# Substitutions in a nanobody designed against a molybdopterin synthase sulfur carrier subunit

The target, the molybdopterin synthase sulfur carrier subunit from a Planctomycetaceae bacterium: MTVKVCFEAQLRVAAGVEFVEVPLTDGDSVADVLRAASVAVPASVSDRLFAEDGSVRTSLLIFWNEIPVSARQCSTEGARTGDTIVVCPPIAGG

The starting binder, a 123-residue nanobody: QVQLVESGGGLAQAGGSLRLSCAASGRTSSILITAWFRQPPGKEREFVAAGFSGSSYTYYADSVKGRFTISRDNAKNTVYLQMNSLKPEDTAVYYCAASKRIGPLPPEEFDYWGQGTQVTVSS

Folding the sequences together gives this model.
Amino acid sequence: MTVKVCFEAQLRVAAGVEFVEVPLTDGDSVADVLRAASVAVPASVSDRLFAEDGSVRTSLLIFWNEIPVSARQCSTEGARTGDTIVVCPPIAGG
Amino acid sequence: QVQLVESGGGLAQAGGSLRLSCAASGRTSSILITAWFRQPPGKEREFVAAGFSGSSYTYYADSVKGRFTISRDNAKNTVYLQMNSLKPEDTAVYYCAASKRIGPLPPEEFDYWGQGTQVTVSS
């Protein structure tokens, strides 16, 4: 009854772990799963997941069971037990 | 500047219920997390429950899961803690706290604090 949140690239370095498993409550969105993960990792990770207004950063690369999703979709799509969510920092397009 | 005012504390019997309120005023739009902490007699302040602005997501300490419910009335800028199945161990001063950031929930991450409301549960 958990969801796995995997951190990639600089987020993995900041988190200090490859992933966390967070408890799932019925009706939790993918964004809610990210909120639960933010409780379990250093504040520097949370700052990279969420904007100052509390929304999921639109520049964040998010994969839900290997399918890319937008930050907006994260707020509406319901997570399920056994899901894997991968978060990657934005690609430097420099 | 945000001010938080708790109310609703008092005396309850074991097994009873109380509902705490936390009224927020000032620049409340900057608040992303509102939480309840409690300080039992002779012990350190401990986390109880948190709610997140813009979301129905809630997070609870294990000791209160299934008994306490946090909720919010956005029109009144008020957060509630419904406390059911009260135990003598729930006796504490309850504090409302608010954070401007999404993140971990230790007390030092919270920017604003209320003055506290006493809850006493007799056996």

The site on the target spans helical residues D32, R35, A36, S38, V39, A43, S46 and D47, and loop residues D28, V41, P42, F50, E52, D53 and G54. It mixes charged side chains with nonpolar patches, and the nanobody meets it with all three of its binding loops, CDR1, CDR2 and CDR3.

All structures and binding effects described here are inferred by computation, not observed by experiment. Residues are numbered sequentially along each chain, not by an antibody scheme. Every substitution is made in the binder, and each design is compared with the baseline, the best design so far.

## Design 1: S55N and R101K

Should S55N and R101K be made together, recognition of the target is predicted to deteriorate sharply. In the starting binder, S55 in CDR2 hydrogen-bonds to target D32 and R35 and rests against R35, while R101 in CDR3 only grazes target D47. The variant has no reliable binding position, so its contacts cannot be read, and the loss cannot be assigned to either substitution. The starting design remains the baseline.

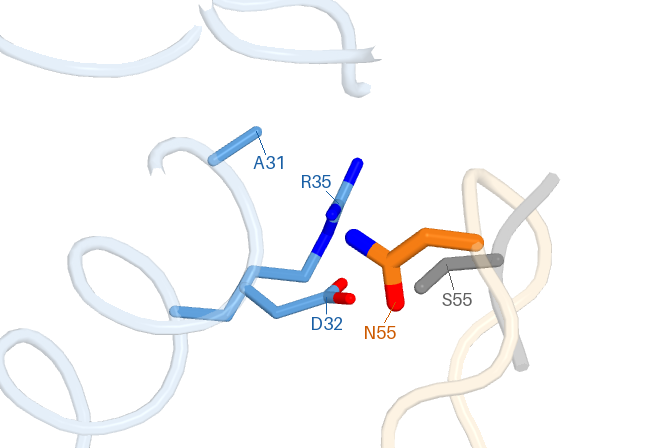
S55N near target A31, D32 and R35, with the variant laid onto the baseline pose; in all close-ups the old side chain is gray, the new one orange and target residues blue. Only one of the repeated predictions is pictured each time, with dashes for its possible hydrogen bonds; the text goes by what most predictions agree on, which may be fewer bonds.

## Design 2: Y59I and D111N

Relative to the baseline, Y59I with D111N strengthens the predicted association with the target. Y59 in CDR2 lies against target V39, whereas the smaller isoleucine only brushes it. Position 111 in CDR3 has no lasting target contact before or after, so these contacts do not explain the gain. Removing a negative charge might help near a site with several acidic residues, but neither substitution is isolated. Both carry forward into the new baseline.

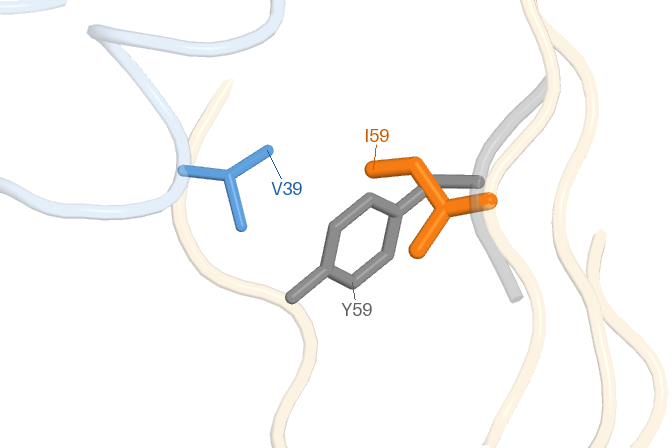
Y59I beside target V39.

## Design 3: Y57D and G103N

In essence, Y57D with G103N pushes predicted binding far downward. Y57 in CDR2 spreads across target D28, D32, R35 and A36, and G103 in CDR3 lightly touches target S38, V39 and S46. The variant finds no dependable placement. Aspartate brings a negative charge toward two target carboxylates, and asparagine adds bulk where there was no side chain, so either could be responsible. Neither is kept.

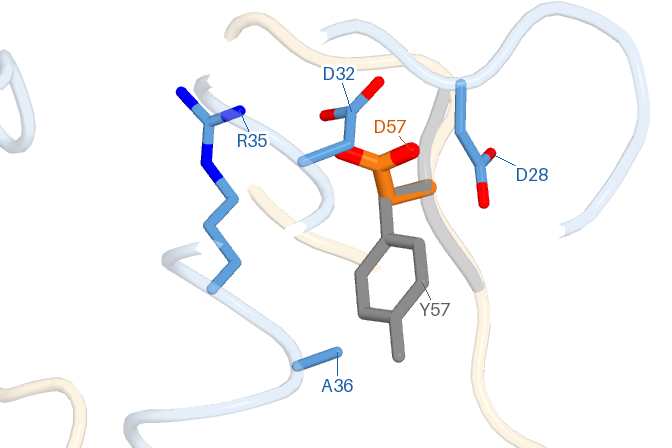
Y57D laid onto the baseline pose, with target D28, D32, R35 and A36.

## Design 4: Y57D and R101W

The complex formed by the target and the binder bearing Y57D and R101W is predicted to be much looser than with the baseline. In the current baseline, R101 forms a salt bridge with target D47, which bulky, uncharged tryptophan cannot make. Y57D also removes the ring lying over target D32, R35 and A36. The variant's placement is uncertain and the two effects cannot be separated, so the baseline stands.

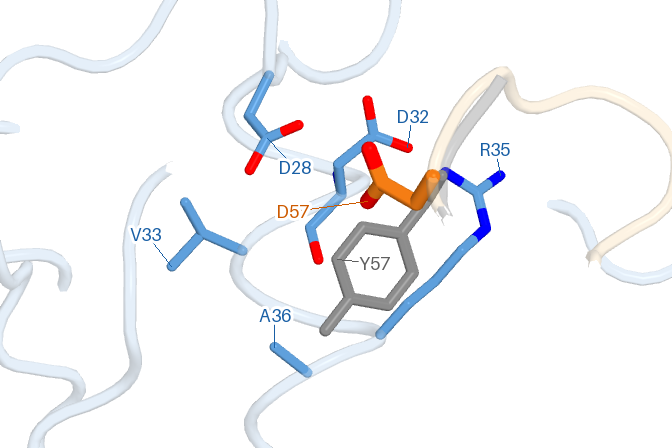
Y57D laid onto the baseline pose, with target D28, D32, V33, R35 and A36.

## Design 5: R101K

Given R101K alone, the variant is expected to fall short of the baseline in binding the target. Lysine preserves the salt bridge with target D47, so a lost contact does not account for the drop. Arginine's broad guanidinium group may offer better hydrogen-bonding geometry than lysine's single amino group. R101 stays.

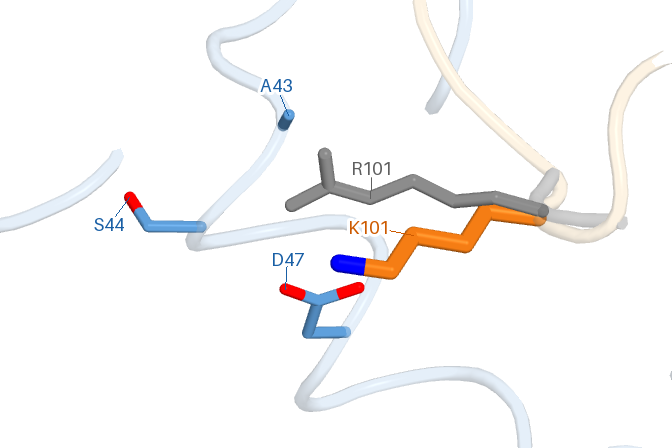
R101K with target A43, S44 and D47.

## Design 6: G103A

It seems from the prediction that the G103A variant binds the target far less strongly than the baseline. G103 makes only glancing contact with target S38, V39 and S46, yet adding one methyl group leaves the binder without a settled position. CDR3 may pass too close to the target for a side chain, or may need a backbone shape that glycine adopts most easily. Either reading would also fit design 3, and glycine is retained.

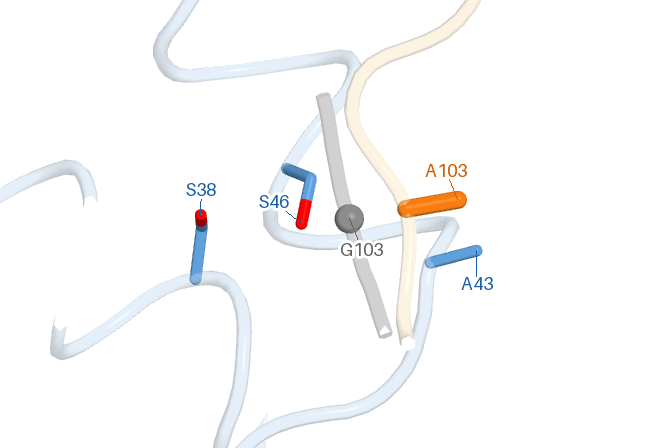
G103A laid onto the baseline pose, with target S38, A43 and S46.

## Design 7: R101S

Should R101S be made, recognition of the target is expected to deteriorate greatly. Serine is short and neutral, so it cannot replace the salt bridge to target D47, and no credible complex emerges. The loss is larger than with lysine, suggesting that length, positive charge or both matter here. The baseline is unchanged.

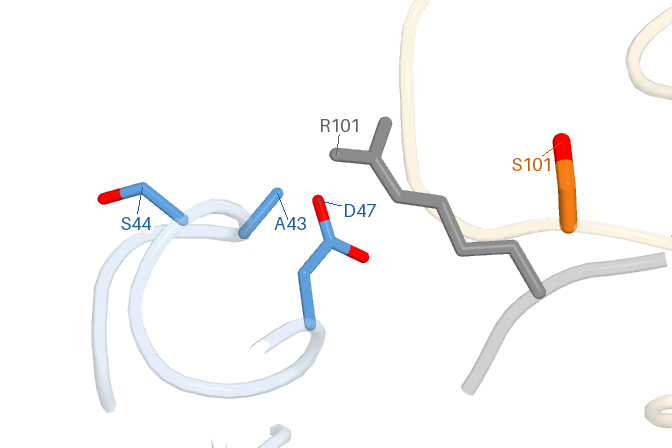
R101S laid onto the baseline pose, with target A43, S44 and D47.

## Design 8: L32D

Relative to the baseline, L32D greatly weakens the modelled association with the target. Binder L32 in CDR1 sits against the target loop at D53 and G54. Aspartate trades that nonpolar surface for a carboxylate near target D53, and the binding position becomes uncertain. Charge repulsion and lost packing are both plausible causes. Leucine stays.

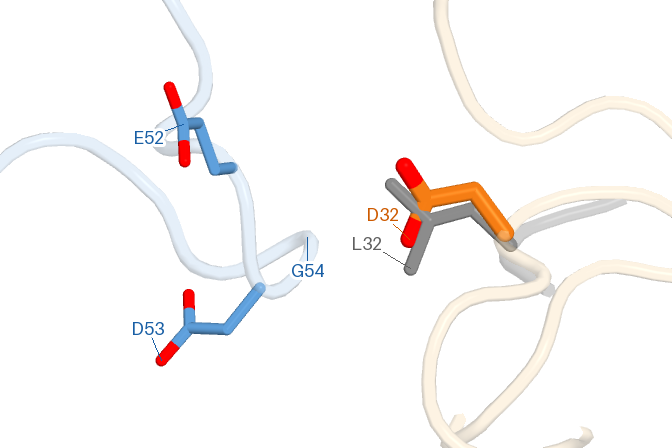
Binder L32D laid onto the baseline pose, with target E52, D53 and G54.

## Design 9: Y57D and R101S

Together, Y57D and R101S push predicted binding steeply downward. They remove the tyrosine covering target D28, D32, R35 and A36 and the arginine paired with target D47, and the variant has no well-defined placement. R101S already causes a large loss by itself, so this design says little about Y57D. Both are dropped.

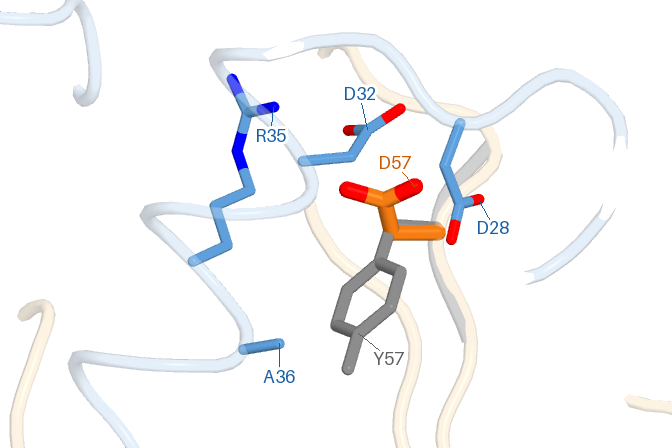
Y57D laid onto the baseline pose, with target D28, D32, R35 and A36.

## Design 10: S55N

The complex formed by the target and the binder bearing S55N alone is expected to be far looser than with the baseline. S55 hydrogen-bonds to target D32; with asparagine, no reliable arrangement is found. An amide can also donate hydrogen bonds, but it is larger and reaches farther, so the spot probably suits a short hydroxyl. This substitution could have been enough to cause the loss in design 1. S55 is kept.

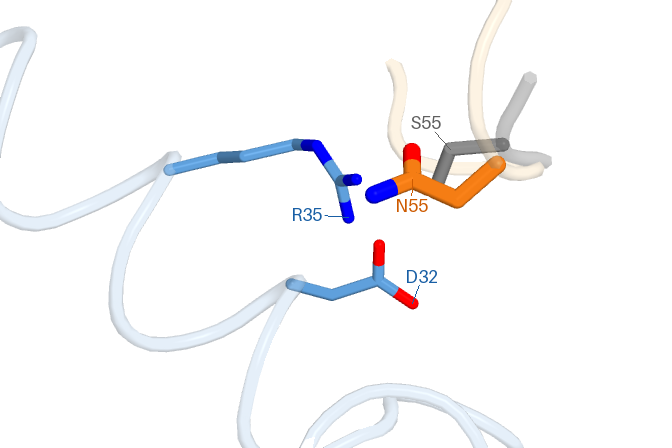
S55N laid onto the baseline pose, with target D32 and R35.

## Design 11: I102D

Given I102D, the variant is expected to fall well short of the baseline in binding the target. I102 in CDR3 nestles against target F50 and G54, and the aspartate variant lacks a trustworthy binding position. Pressing a carboxylate against an aromatic ring probably costs both hydrophobic contact and favorable hydration. Isoleucine remains.

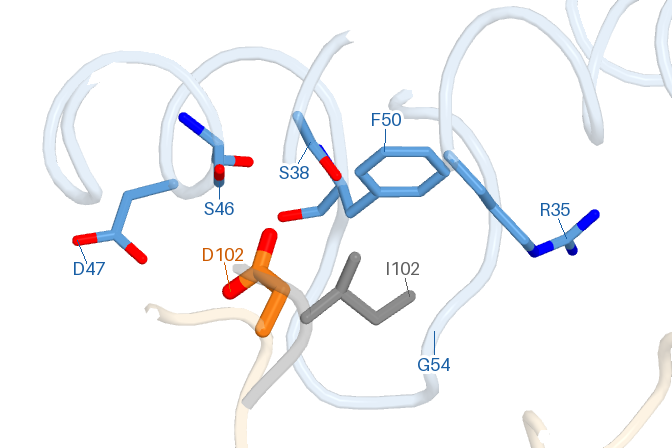
I102D laid onto the baseline pose, with target R35, S38, S46, D47, F50 and G54.

## Design 12: L105T

The P104-adjacent substitution L105T appears, in the prediction, to bind the target much less strongly than the baseline. L105 in CDR3 makes a hydrophobic contact with target V39. Threonine is shorter and partly polar, and the variant cannot be placed with any certainty. The inference is that target V39 needs leucine's reach and nonpolar tip. L105 is retained.

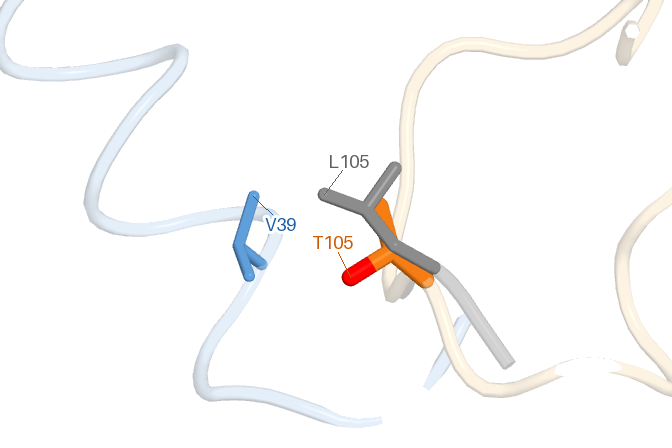
L105T beside target V39.

## Design 13: P104S

Should P104S be made, recognition of the target is predicted to deteriorate severely. P104 in CDR3 rests on target A43, whereas the serine variant's position is unresolved. Proline supplies a nonpolar ring and restricts the backbone, so serine may both lose a contact and loosen the loop that presents I102 and L105. Proline stays.

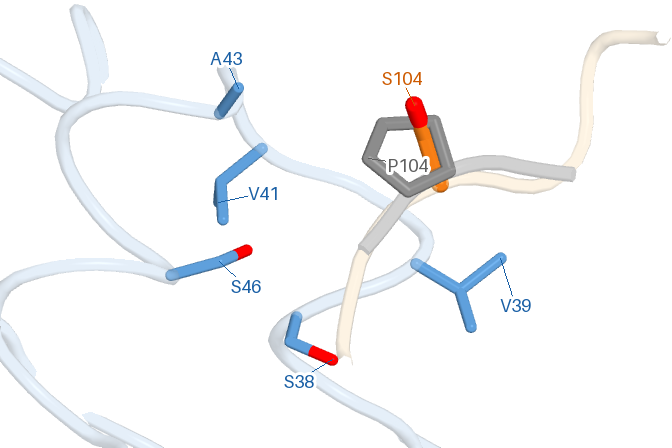
P104S with target S38, V39, V41, A43 and S46.

## Design 14: F52L

Relative to the baseline, F52L sharply weakens the computed association with the target. Binder F52 in CDR2 lies against target R35, and leucine yields no dependable complex. Both side chains are hydrophobic, so the difference may lie in the flat aromatic face, which offers broad contact and possibly a cation–π interaction with arginine. The baseline keeps phenylalanine.

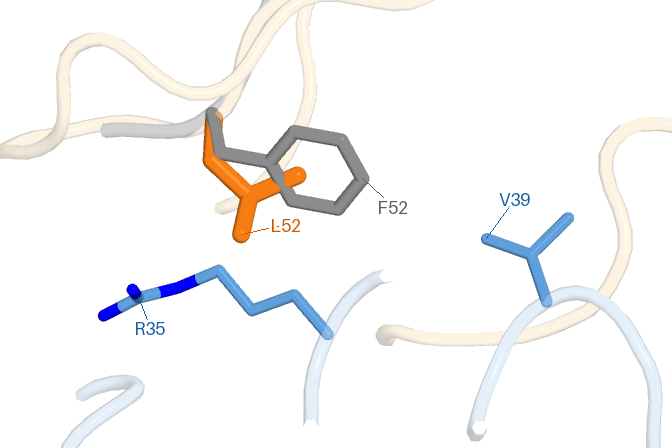
Binder F52L laid onto the baseline pose, with target R35 and V39.

## Design 15: E109R

Basically, E109R pushes predicted binding upward. E109 in CDR3 has no persistent contact with the target, while R109 forms a salt bridge with target D47. The charge reversal probably helps by replacing a potentially repulsive group with a long, positive side chain that reaches the carboxylate. R109 joins I59 and N111 in the new baseline.

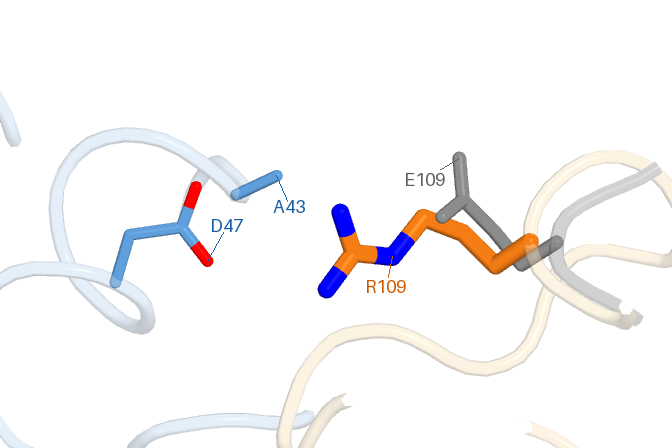
E109R with target A43 and D47.

## Design 16: R101M

The complex formed by the target and the binder bearing R101M is predicted to be looser than with the baseline. R101 bridges to target D47, whereas methionine, long but uncharged, holds no regular contact with the target. Arginine therefore still seems useful here even with R109 present. The drop is milder than with serine, perhaps because of methionine's length or compensation by R109, but the differing baselines leave this open. R101 is kept.

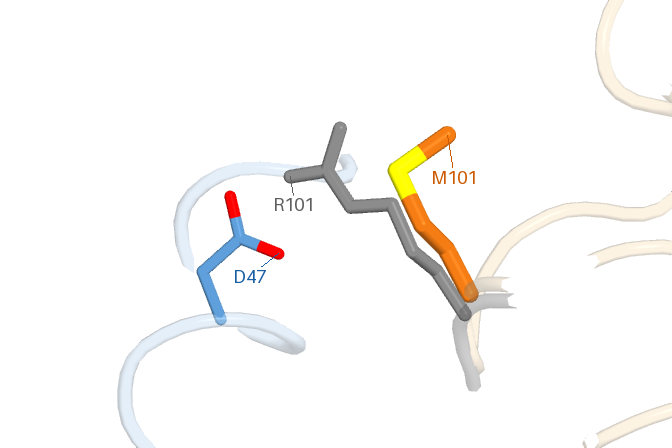
R101M near target D47.

## Design 17: Y57V

Given Y57V, the variant is expected to surpass the baseline by a wide margin in binding the target. In the baseline, Y57 lies against target D32, R35 and A36. Valine keeps the contacts with D32 and A36 and gives up R35. Elsewhere, binder S55 gains contact with target R35, the backbone of I102 hydrogen-bonds to target S46, and P104 reaches target P42.

A compact nonpolar side chain may let the binder seat more closely, benefiting CDR3 as well as CDR2. Aspartate is also small, but it is charged and appears here only alongside other substitutions. Y57V carries forward.

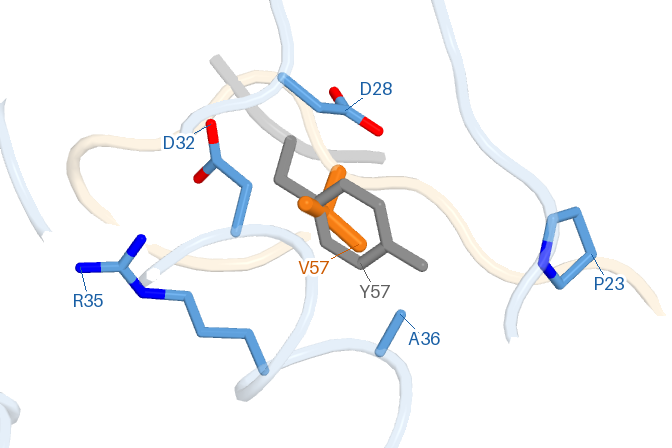
Y57V with target P23, D28, D32, R35 and A36.

## The resulting design

Design 17 is the best overall, carrying Y57V, Y59I, E109R and D111N. It is predicted to bind far better than the starting nanobody, with a well-defined modelled interface.

Its sequence: QVQLVESGGGLAQAGGSLRLSCAASGRTSSILITAWFRQPPGKEREFVAAGFSGSSVTIYADSVKGRFTISRDNAKNTVYLQMNSLKPEDTAVYYCAASKRIGPLPPERFNYWGQGTQVTVSS

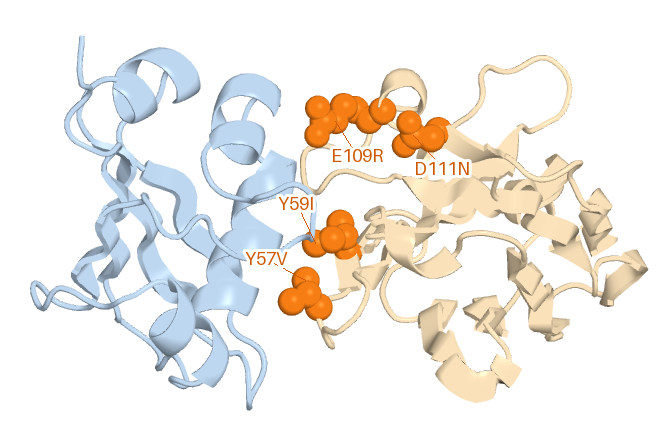
The whole final complex, with the target pale blue, the binder pale orange and the side chains that differ from the start as orange spheres.

## What this target wants from a binder

Along the target helix bearing D32, R35 and A36, the predictions favor an aromatic ring at binder position 52, a small hydroxyl at 55 and a compact nonpolar side chain at 57. Target V39 is covered by binder L105 and I59, although the benefit of I59 is never separated from that of N111.

In CDR3, they favor hydrophobic I102 against target F50 and G54, with its backbone bonded to target S46, followed by glycine at 103 and proline at 104 over target P42 and A43. Binder L32 supplies nonpolar contact with target D53 and G54. Near target D47, arginine is preferred at binder position 109, which makes the salt bridge in the final design, and at 101, where lysine, methionine and serine all lower predicted binding.

The predictions argue against aspartate at binder positions 32 and 102, and less conclusively at 57. They also disfavor a side chain at 103, small polar replacements at 104 and 105, and even the seemingly mild exchanges S55N and F52L.